The target is a two-component system sensor kinase from Gammaproteobacteria, possibly a single domain of it.

Target sequence: MRKLHASGYYALFVDTVPDDVKRLYTEAATSDFAALAQTAHRLKGVFAMLNLVPGKQLCETLEHLIREKDVPGIEKYISDIDSYVKSLL

Starting nanobody, numbered sequentially along the chain: EVQLVESGGGLVQAGGSLRLSCAASGFTFSSAFMGWYRQAPGKQRVVVASIFDNGDPVYANSVKGRFTISRDNAKNTVYLQMNSLKPEDTAVYYCARVDLSSPDNDFSWGQGTQVTVSS

Predicted structure:
């Protein structure tokens, strides 16, 4: 929160990242792996553009799990991404 | 060697338009995430717009509806069309490339182009 807020990246983060996390949950729940992959890729790019390396790395792992259709892994990493995002708010 | 060269900045009246260009070399442009950042005097550099490898854009709320980021992969160039400019848009504008293959999220930056919006 404070580091992100002080960096001036906060507006882009607030406008995009929480919504992408909600989409991840919805797409995983409906087994829409194509949409899930697109949302994970977009979110990875947003974390990268904001220089949020831990978030980028989580999304890289999530993309791999989606390609393998590893549902328990997908659910775990969406939860980990959600927790990381909340720690920055 | 990664090179990013911005151009198109200048002085413009509020409500006016400018188009920034960023000529890129030294990497595979078509697979890169590119962005425009800006830094106002005495402030930190902030992201304005980004464009993903597939062409999808993301904008800061303060510029949505006024700015358009685009890319021309044939010319290795990223553009920022800035319309309805306001004095608060006054800043040095930087083109950036983010290396997604790097575990530490390496950035490459241009030298910047000044945009000044007078009221």
């Amino acid at each position: 929160m404070r580091k992100l807020h002080a960096s001036g990246y906060y507006a882009l983060f607030v406008d995009t990242v929480p919504d992408d996390v909600k989409r991840l949950y919805t797409e995983a729940a409906t087994s829409d792996f194509a949409a899930l992959a697109q949302t994970a890729h977009r979110l990875k790019g947003v974390f990268a553009m904001l220089n949020l390396v831990p978030g980028k790395q989580l999304c890289e792992t999530l993309e791999h799990l989606i390609r393998e259709k590893d549902v328990p892994g997908i659910e775990k990493y969406i939860s980990d991404i959600d927790s990381y995002v909340k720690s920055l708010l | 060697e990664v090179q990013l060269v911005e151009s198109g900045g200048g002085l413009v009246q509020a409500g006016g338009s400018l188009r920034l260009s960023c000529a890129a070399s030294g990497f595979t442009f078509s697979s890169a995430f590119m962005g425009w950042y800006r830094q106002a005097p005495g402030k930190q550099r902030v992201v304005v717009a980004s464009i993903f490898d597939n062409g999808d854009p993301v904008y800061a709320n303060s510029v949505k509806g006024r700015f358009t980021i685009s890319r021309d992969n044939a010319k290795n160039t990223v553009y920022l069309q800035m319309n309805s400019l306001k004095p608060e848009d006054t800043a040095v504008y930087y083109c950036a490339r983010v290396d997604l293959s790097s575990p530490d999220n390496d950035f490459s930056w241009g030298q910047g182009t000044q945009v000044t919006v007078s009221s």

All structures and outcomes here are computational predictions, judged at the binding interface rather than measured.

## Mutant 1

In the binder's CDR3, the S102 backbone hydrogen-bonds to target K56. Binder N105 packs against target A48, V53 and K56, and hydrogen-bonds to N51, K56 and the A48 backbone. How does S102->R/N105->H alter recognition of the target?

Result: Predicted recognition worsens, and no reliable binding pose emerges. Histidine may not reproduce the asparagine's hydrogen bonds, and arginine may repel target K56, but their effects cannot be separated.

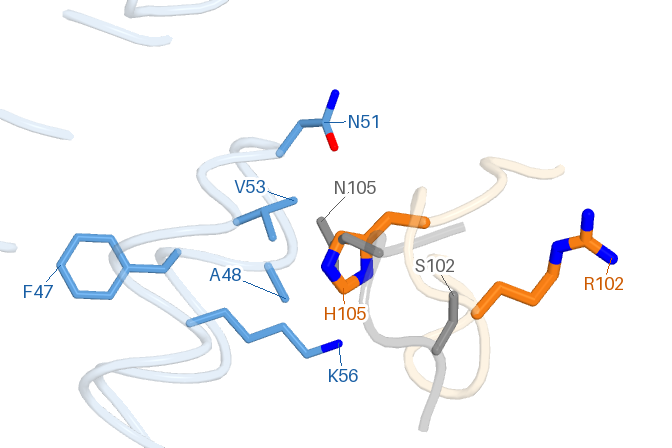
S102->R/N105->H beside target F47, A48, N51, V53 and K56, with old side chains gray, new ones orange and target residues blue. Each close-up shows one of several predicted models, with close polar atoms joined by dashes; the text counts only contacts that most of the models share.

## Mutant 2

Binder Y59, in CDR2, only grazes target L12. Is Y59->K favourable or unfavourable for binding?

Result: Neither; it is predicted to be neutral and is not kept. The lysine just reaches target D15, apparently too loosely for the opposite charges to help.

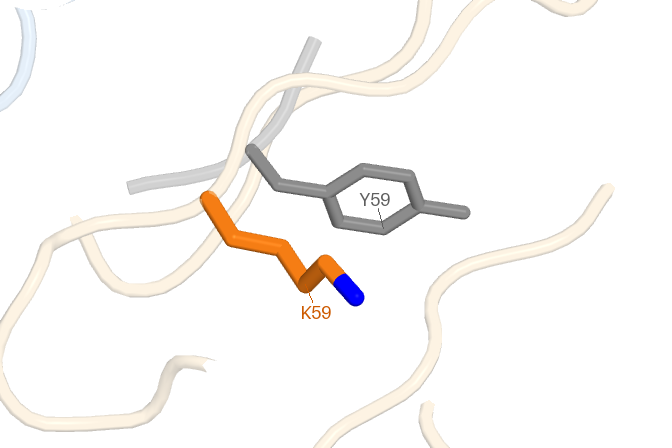
Y59->K, with no target residue near enough to draw.

## Mutant 3

Binder F107, in CDR3, rests against target M49 and N51. Is binding lower or higher after F107->S?

Result: Predicted binding is lower, and the binder cannot be placed with confidence. Small, polar serine probably fails to replace the ring's nonpolar cover over target M49.

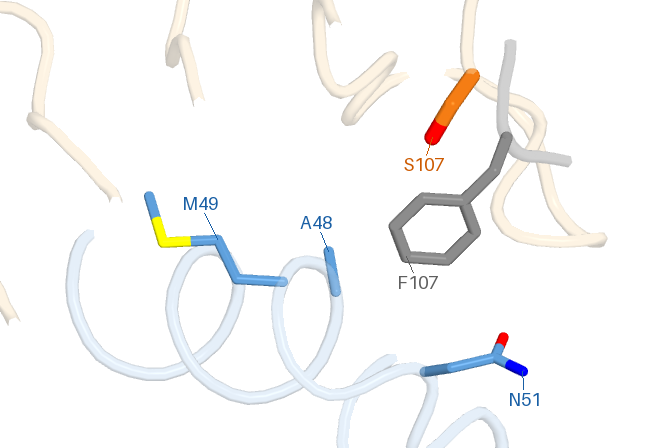
F107->S with target A48, M49 and N51.

## Mutant 4

Binder F33, in CDR1, lies against target H41 and G45. Suppose F33->R were present. Would the nanobody become a poorer binder?

Result: Yes, a poorer one is predicted, with an uncertain pose. Target G45 has no side chain, so the helix surface there probably suits a flat ring better than a flexible, charged arginine.

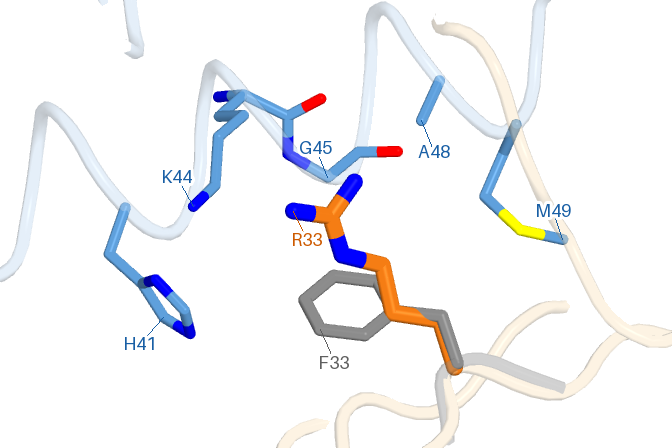
F33->R laid onto the earlier design's pose, with target H41, K44, G45, A48 and M49.

## Mutant 5

The running best, still the starting design, has Y59 brushing target L12. Is the Y59->P mutant worth synthesizing for tighter binding?

Result: No, it is expected to bind worse, and its placement is unresolved. Since lysine is tolerated here, the likely problem is proline's restriction of the backbone rather than loss of the ring.

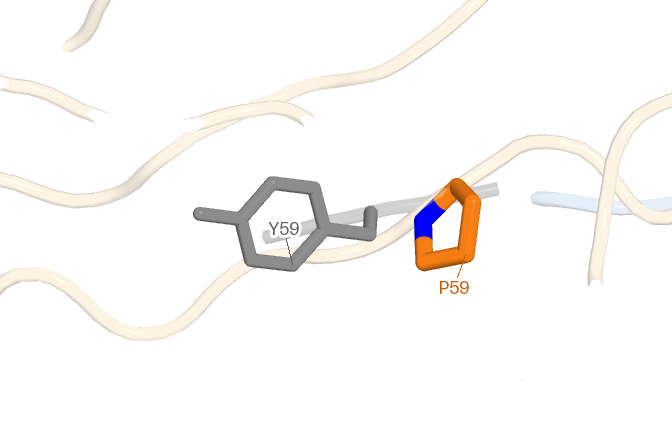
Y59->P, with no target residue within drawing range.

## Mutant 6

Binder D53, in CDR2, hydrogen-bonds to target H41. How does D53->Y alter recognition?

Result: Recognition is predicted to worsen, leaving no dependable pose. A bulky tyrosine probably cannot meet the histidine as the short carboxylate does.

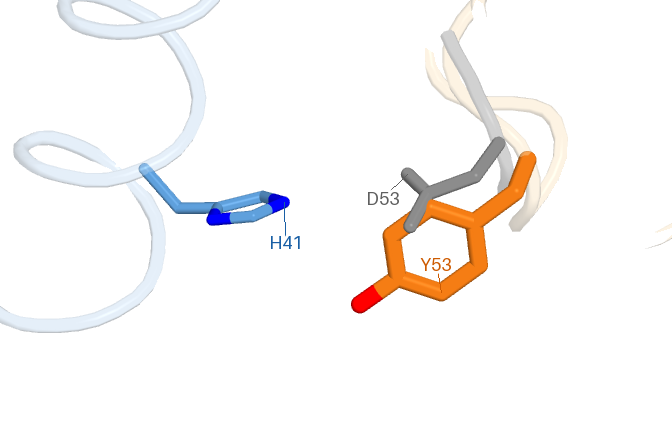
D53->Y with target H41.

## Mutant 7

Binder M34, in CDR1, makes marginal contact with target M49. Is M34->V favourable or unfavourable for binding?

Result: Neither; it looks neutral in the prediction, and M34 stays. Valine's contact with target M49 is just as faint, suggesting that this position contributes little directly.

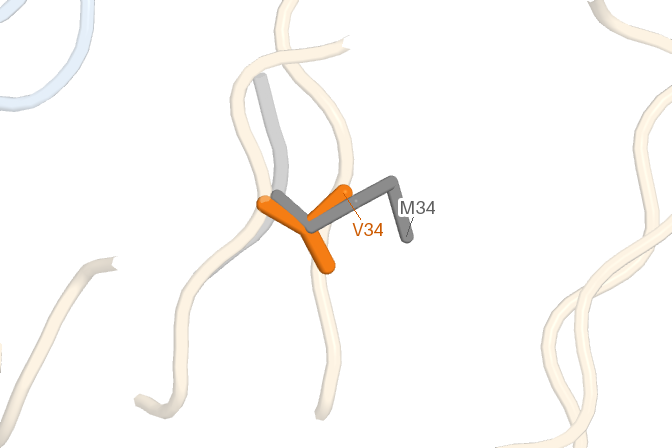
M34->V, with no target residue close enough to show.

## Mutant 8

In CDR3, binder V98 packs against target A48 and M49, while binder N105 touches target V53 and hydrogen-bonds to A48, N51 and K56. Is binding lower or higher after V98->L/N105->D?

Result: Computed binding is lower, with no trustworthy pose. Leucine may crowd the helix, and aspartate cannot donate a hydrogen bond to a backbone carbonyl. Either could be responsible.

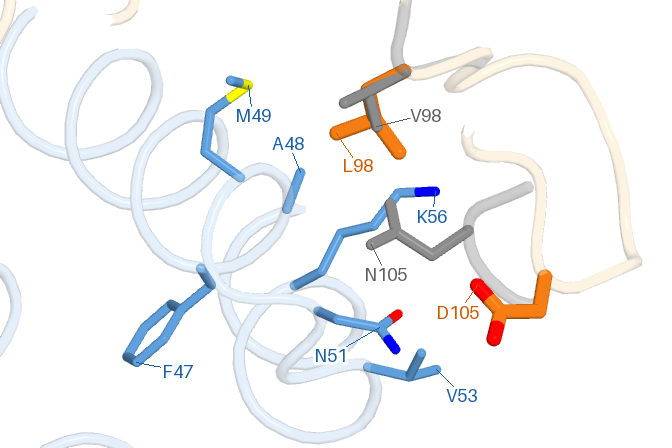
V98->L/N105->D laid onto the earlier design's pose, with target F47, A48, M49, N51, V53 and K56.

## Mutant 9

Binder V58, in CDR2, sits against target L12. Suppose V58->F were present. Would the nanobody become a poorer binder?

Result: No, it is predicted to be about as good as before, and the mutation is not kept. The ring retains target L12 and reaches T16 and V46, so wider contact need not bring a gain.

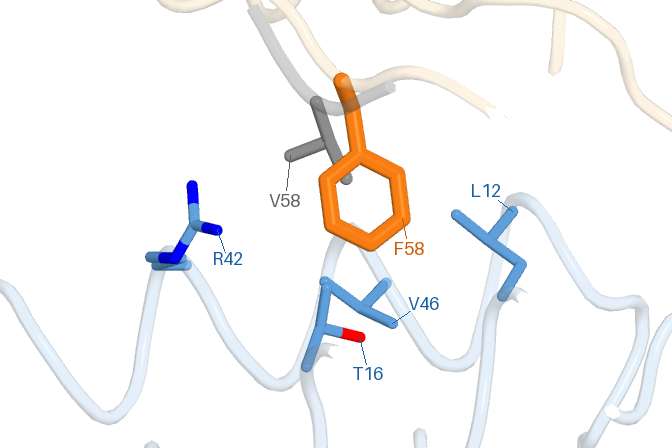
V58->F with target L12, T16, R42 and V46.

## Mutant 10

Binder S50, in CDR2, touches target M49. Is the S50->M mutant worth synthesizing for tighter binding?

Result: Yes, likely so: predicted binding improves, and this becomes the running best. Binder M50 packs against target L12, M49 and L50, although binder F52 loses contact with target G45. The longer, nonpolar side chain probably fills a hydrophobic space that serine leaves open.

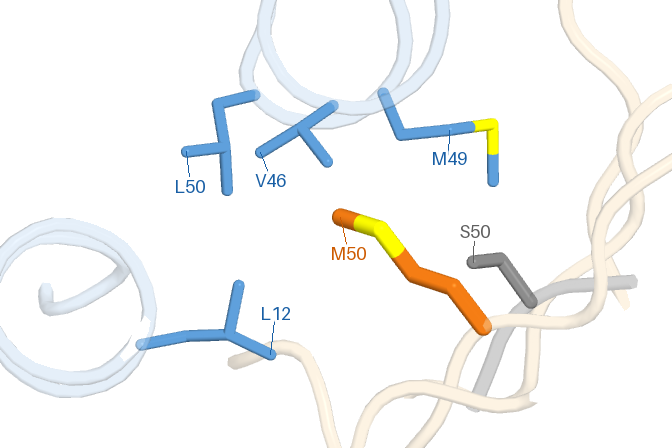
S50->M with target L12, V46, M49 and L50.

## Mutant 11

In the running best, the S102 backbone still bonds to target K56. Binder N105 packs against target A48 and V53 and hydrogen-bonds to N51 and the A48 backbone. How does S102->D/N105->Y alter recognition?

Result: Modelled recognition worsens, and the pose becomes doubtful. Aspartate might complement target K56, but tyrosine probably disrupts the asparagine's bonds. This pair alone cannot assign the blame.

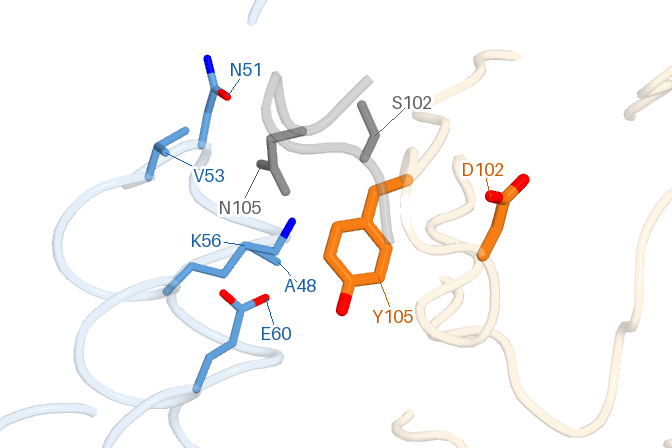
S102->D/N105->Y laid onto the earlier design's pose, with target A48, N51, V53, K56 and E60.

## Mutant 12

Binder F33 now lies against target H41, G45 and M49, and binder D53 hydrogen-bonds to that same H41. Is F33->Y/D53->G favourable or unfavourable for binding?

Result: Strongly unfavourable in the prediction, with no convincing pose. Glycine removes the carboxylate, while tyrosine adds a hydroxyl to a possibly snug site. Both may contribute.

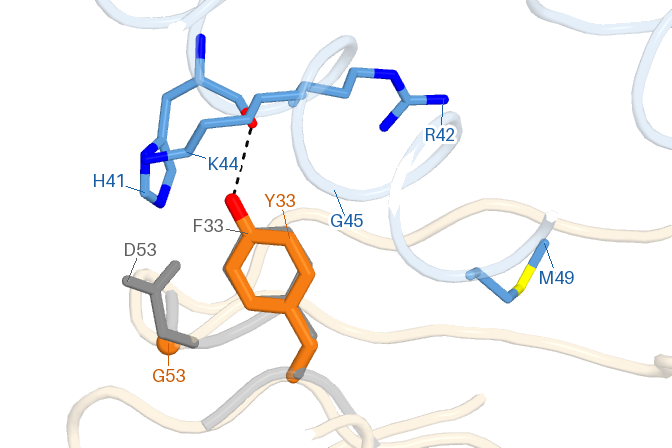
F33->Y/D53->G with target H41, R42, K44, G45 and M49.

## Mutant 13

Binder N105 nestles against target A48 and V53, bonding to N51 and the A48 backbone. Is binding lower or higher after N105->Y alone?

Result: Predicted binding is much lower, and no reliable pose is found. Here the loss belongs to position 105. A compact amide that both donates and accepts hydrogen bonds seems important, consistent with the setbacks in mutants carrying histidine or aspartate here.

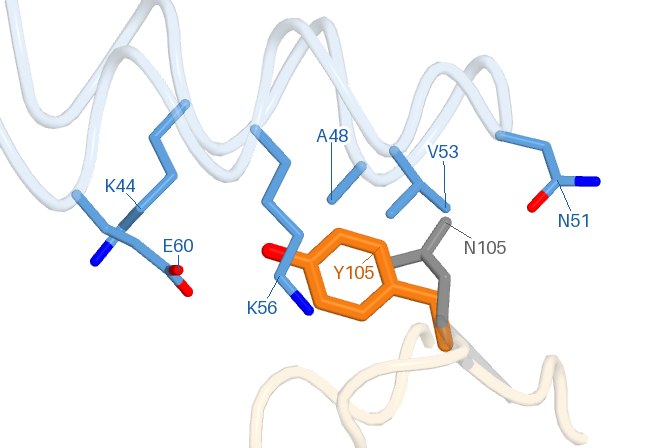
N105->Y laid onto the earlier design's pose, with target K44, A48, N51, V53, K56 and E60.

## Mutant 14

Binder M34 skims target M49, and the backbone of binder L100, in CDR3, hydrogen-bonds to target K56. Suppose M34->Y/L100->V were present. Would the nanobody become a poorer binder?

Result: No, a far better one is predicted, and both mutations join M50 in the running best. Y34 and V100 keep their predecessors' contacts. Elsewhere, binder F33 trades target H41 for K44, binder F52 regains target G45, and binder V58 and V98 lose target T16 and A48, respectively. These shifts do not clearly explain the gain. The loops may settle differently, but neither mutation can be credited alone.

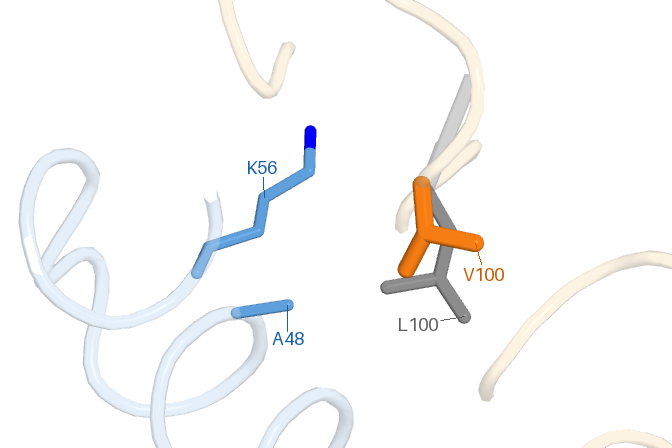
L100->V with target A48 and K56.

## Mutant 15

Binder P57, in CDR2, hydrogen-bonds through its backbone to target R42. Is the P57->T mutant worth synthesizing for tighter binding?

Result: Yes, likely worth it: predicted binding improves greatly, and T57 joins the running best. The same backbone bond remains, so contacts do not explain the gain. Releasing proline's constraint may let CDR2 sit more comfortably.

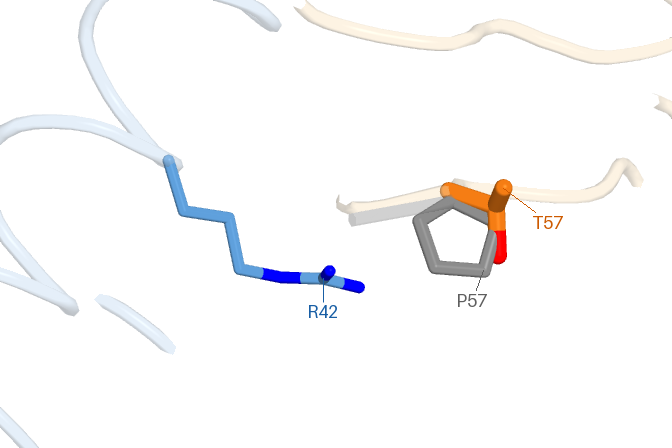
P57->T with target R42.

## Mutant 16

Binder F33 now packs against target G45, A48 and M49, while binder V100 only brushes target K44, K56 and E60. How does F33->L/V100->L alter recognition?

Result: Predicted recognition worsens sharply, and neither mutation is kept. L33 holds target G45 and M49 but loses A48, while L100 packs against target K44. In the binder's framework, Q44 gains a hydrogen bond to the target G8 backbone, and R45 loses one to target Y9. Losing the flat ring may hurt, as may restoring leucine at 100, but the two are not separated.

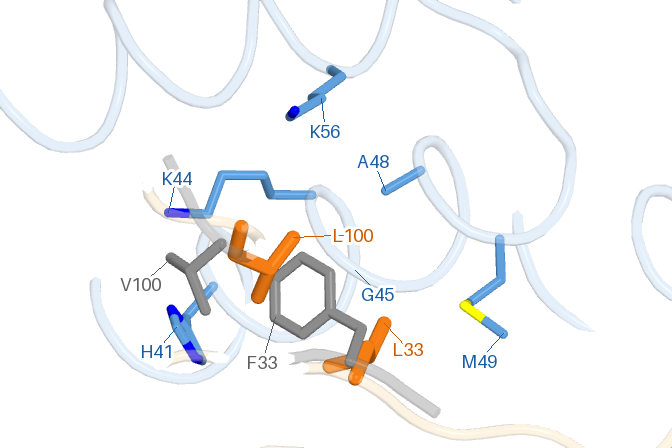
F33->L/V100->L with target H41, K44, G45, A48, M49 and K56.

## The final design

The overall best carries M34->Y/S50->M/P57->T/L100->V and is predicted to bind far better than the starting nanobody, with a confidently modelled interface.

Final sequence: EVQLVESGGGLVQAGGSLRLSCAASGFTFSSAFYGWYRQAPGKQRVVVAMIFDNGDTVYANSVKGRFTISRDNAKNTVYLQMNSLKPEDTAVYYCARVDVSSPDNDFSWGQGTQVTVSS

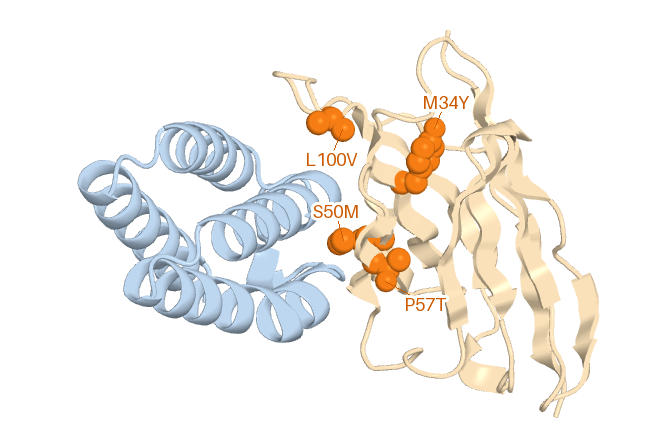
The final complex, with the target pale blue, the binder pale orange and side chains that differ from the start as orange spheres.

## What this target wants

The predictions favour nonpolar cover around target M49, supplied by binder F33, Y37, M50, V98 and F107, with binder V47, F52 and V58 extending it over target Y9, L12 and V46. Position 50 benefits from a long hydrophobic side chain, and positions 33 and 107 appear to prefer phenylalanine.

Around that patch, they favour short polar side chains: binder D53 for target H41, and binder N105 for target N51, K56 and the A48 backbone. They also favour binder T57, and Y34 together with V100, for reasons the contacts leave unclear.

They argue against arginine at binder position 33, serine at 107, proline at 59, and bulky rings at 53 or 105.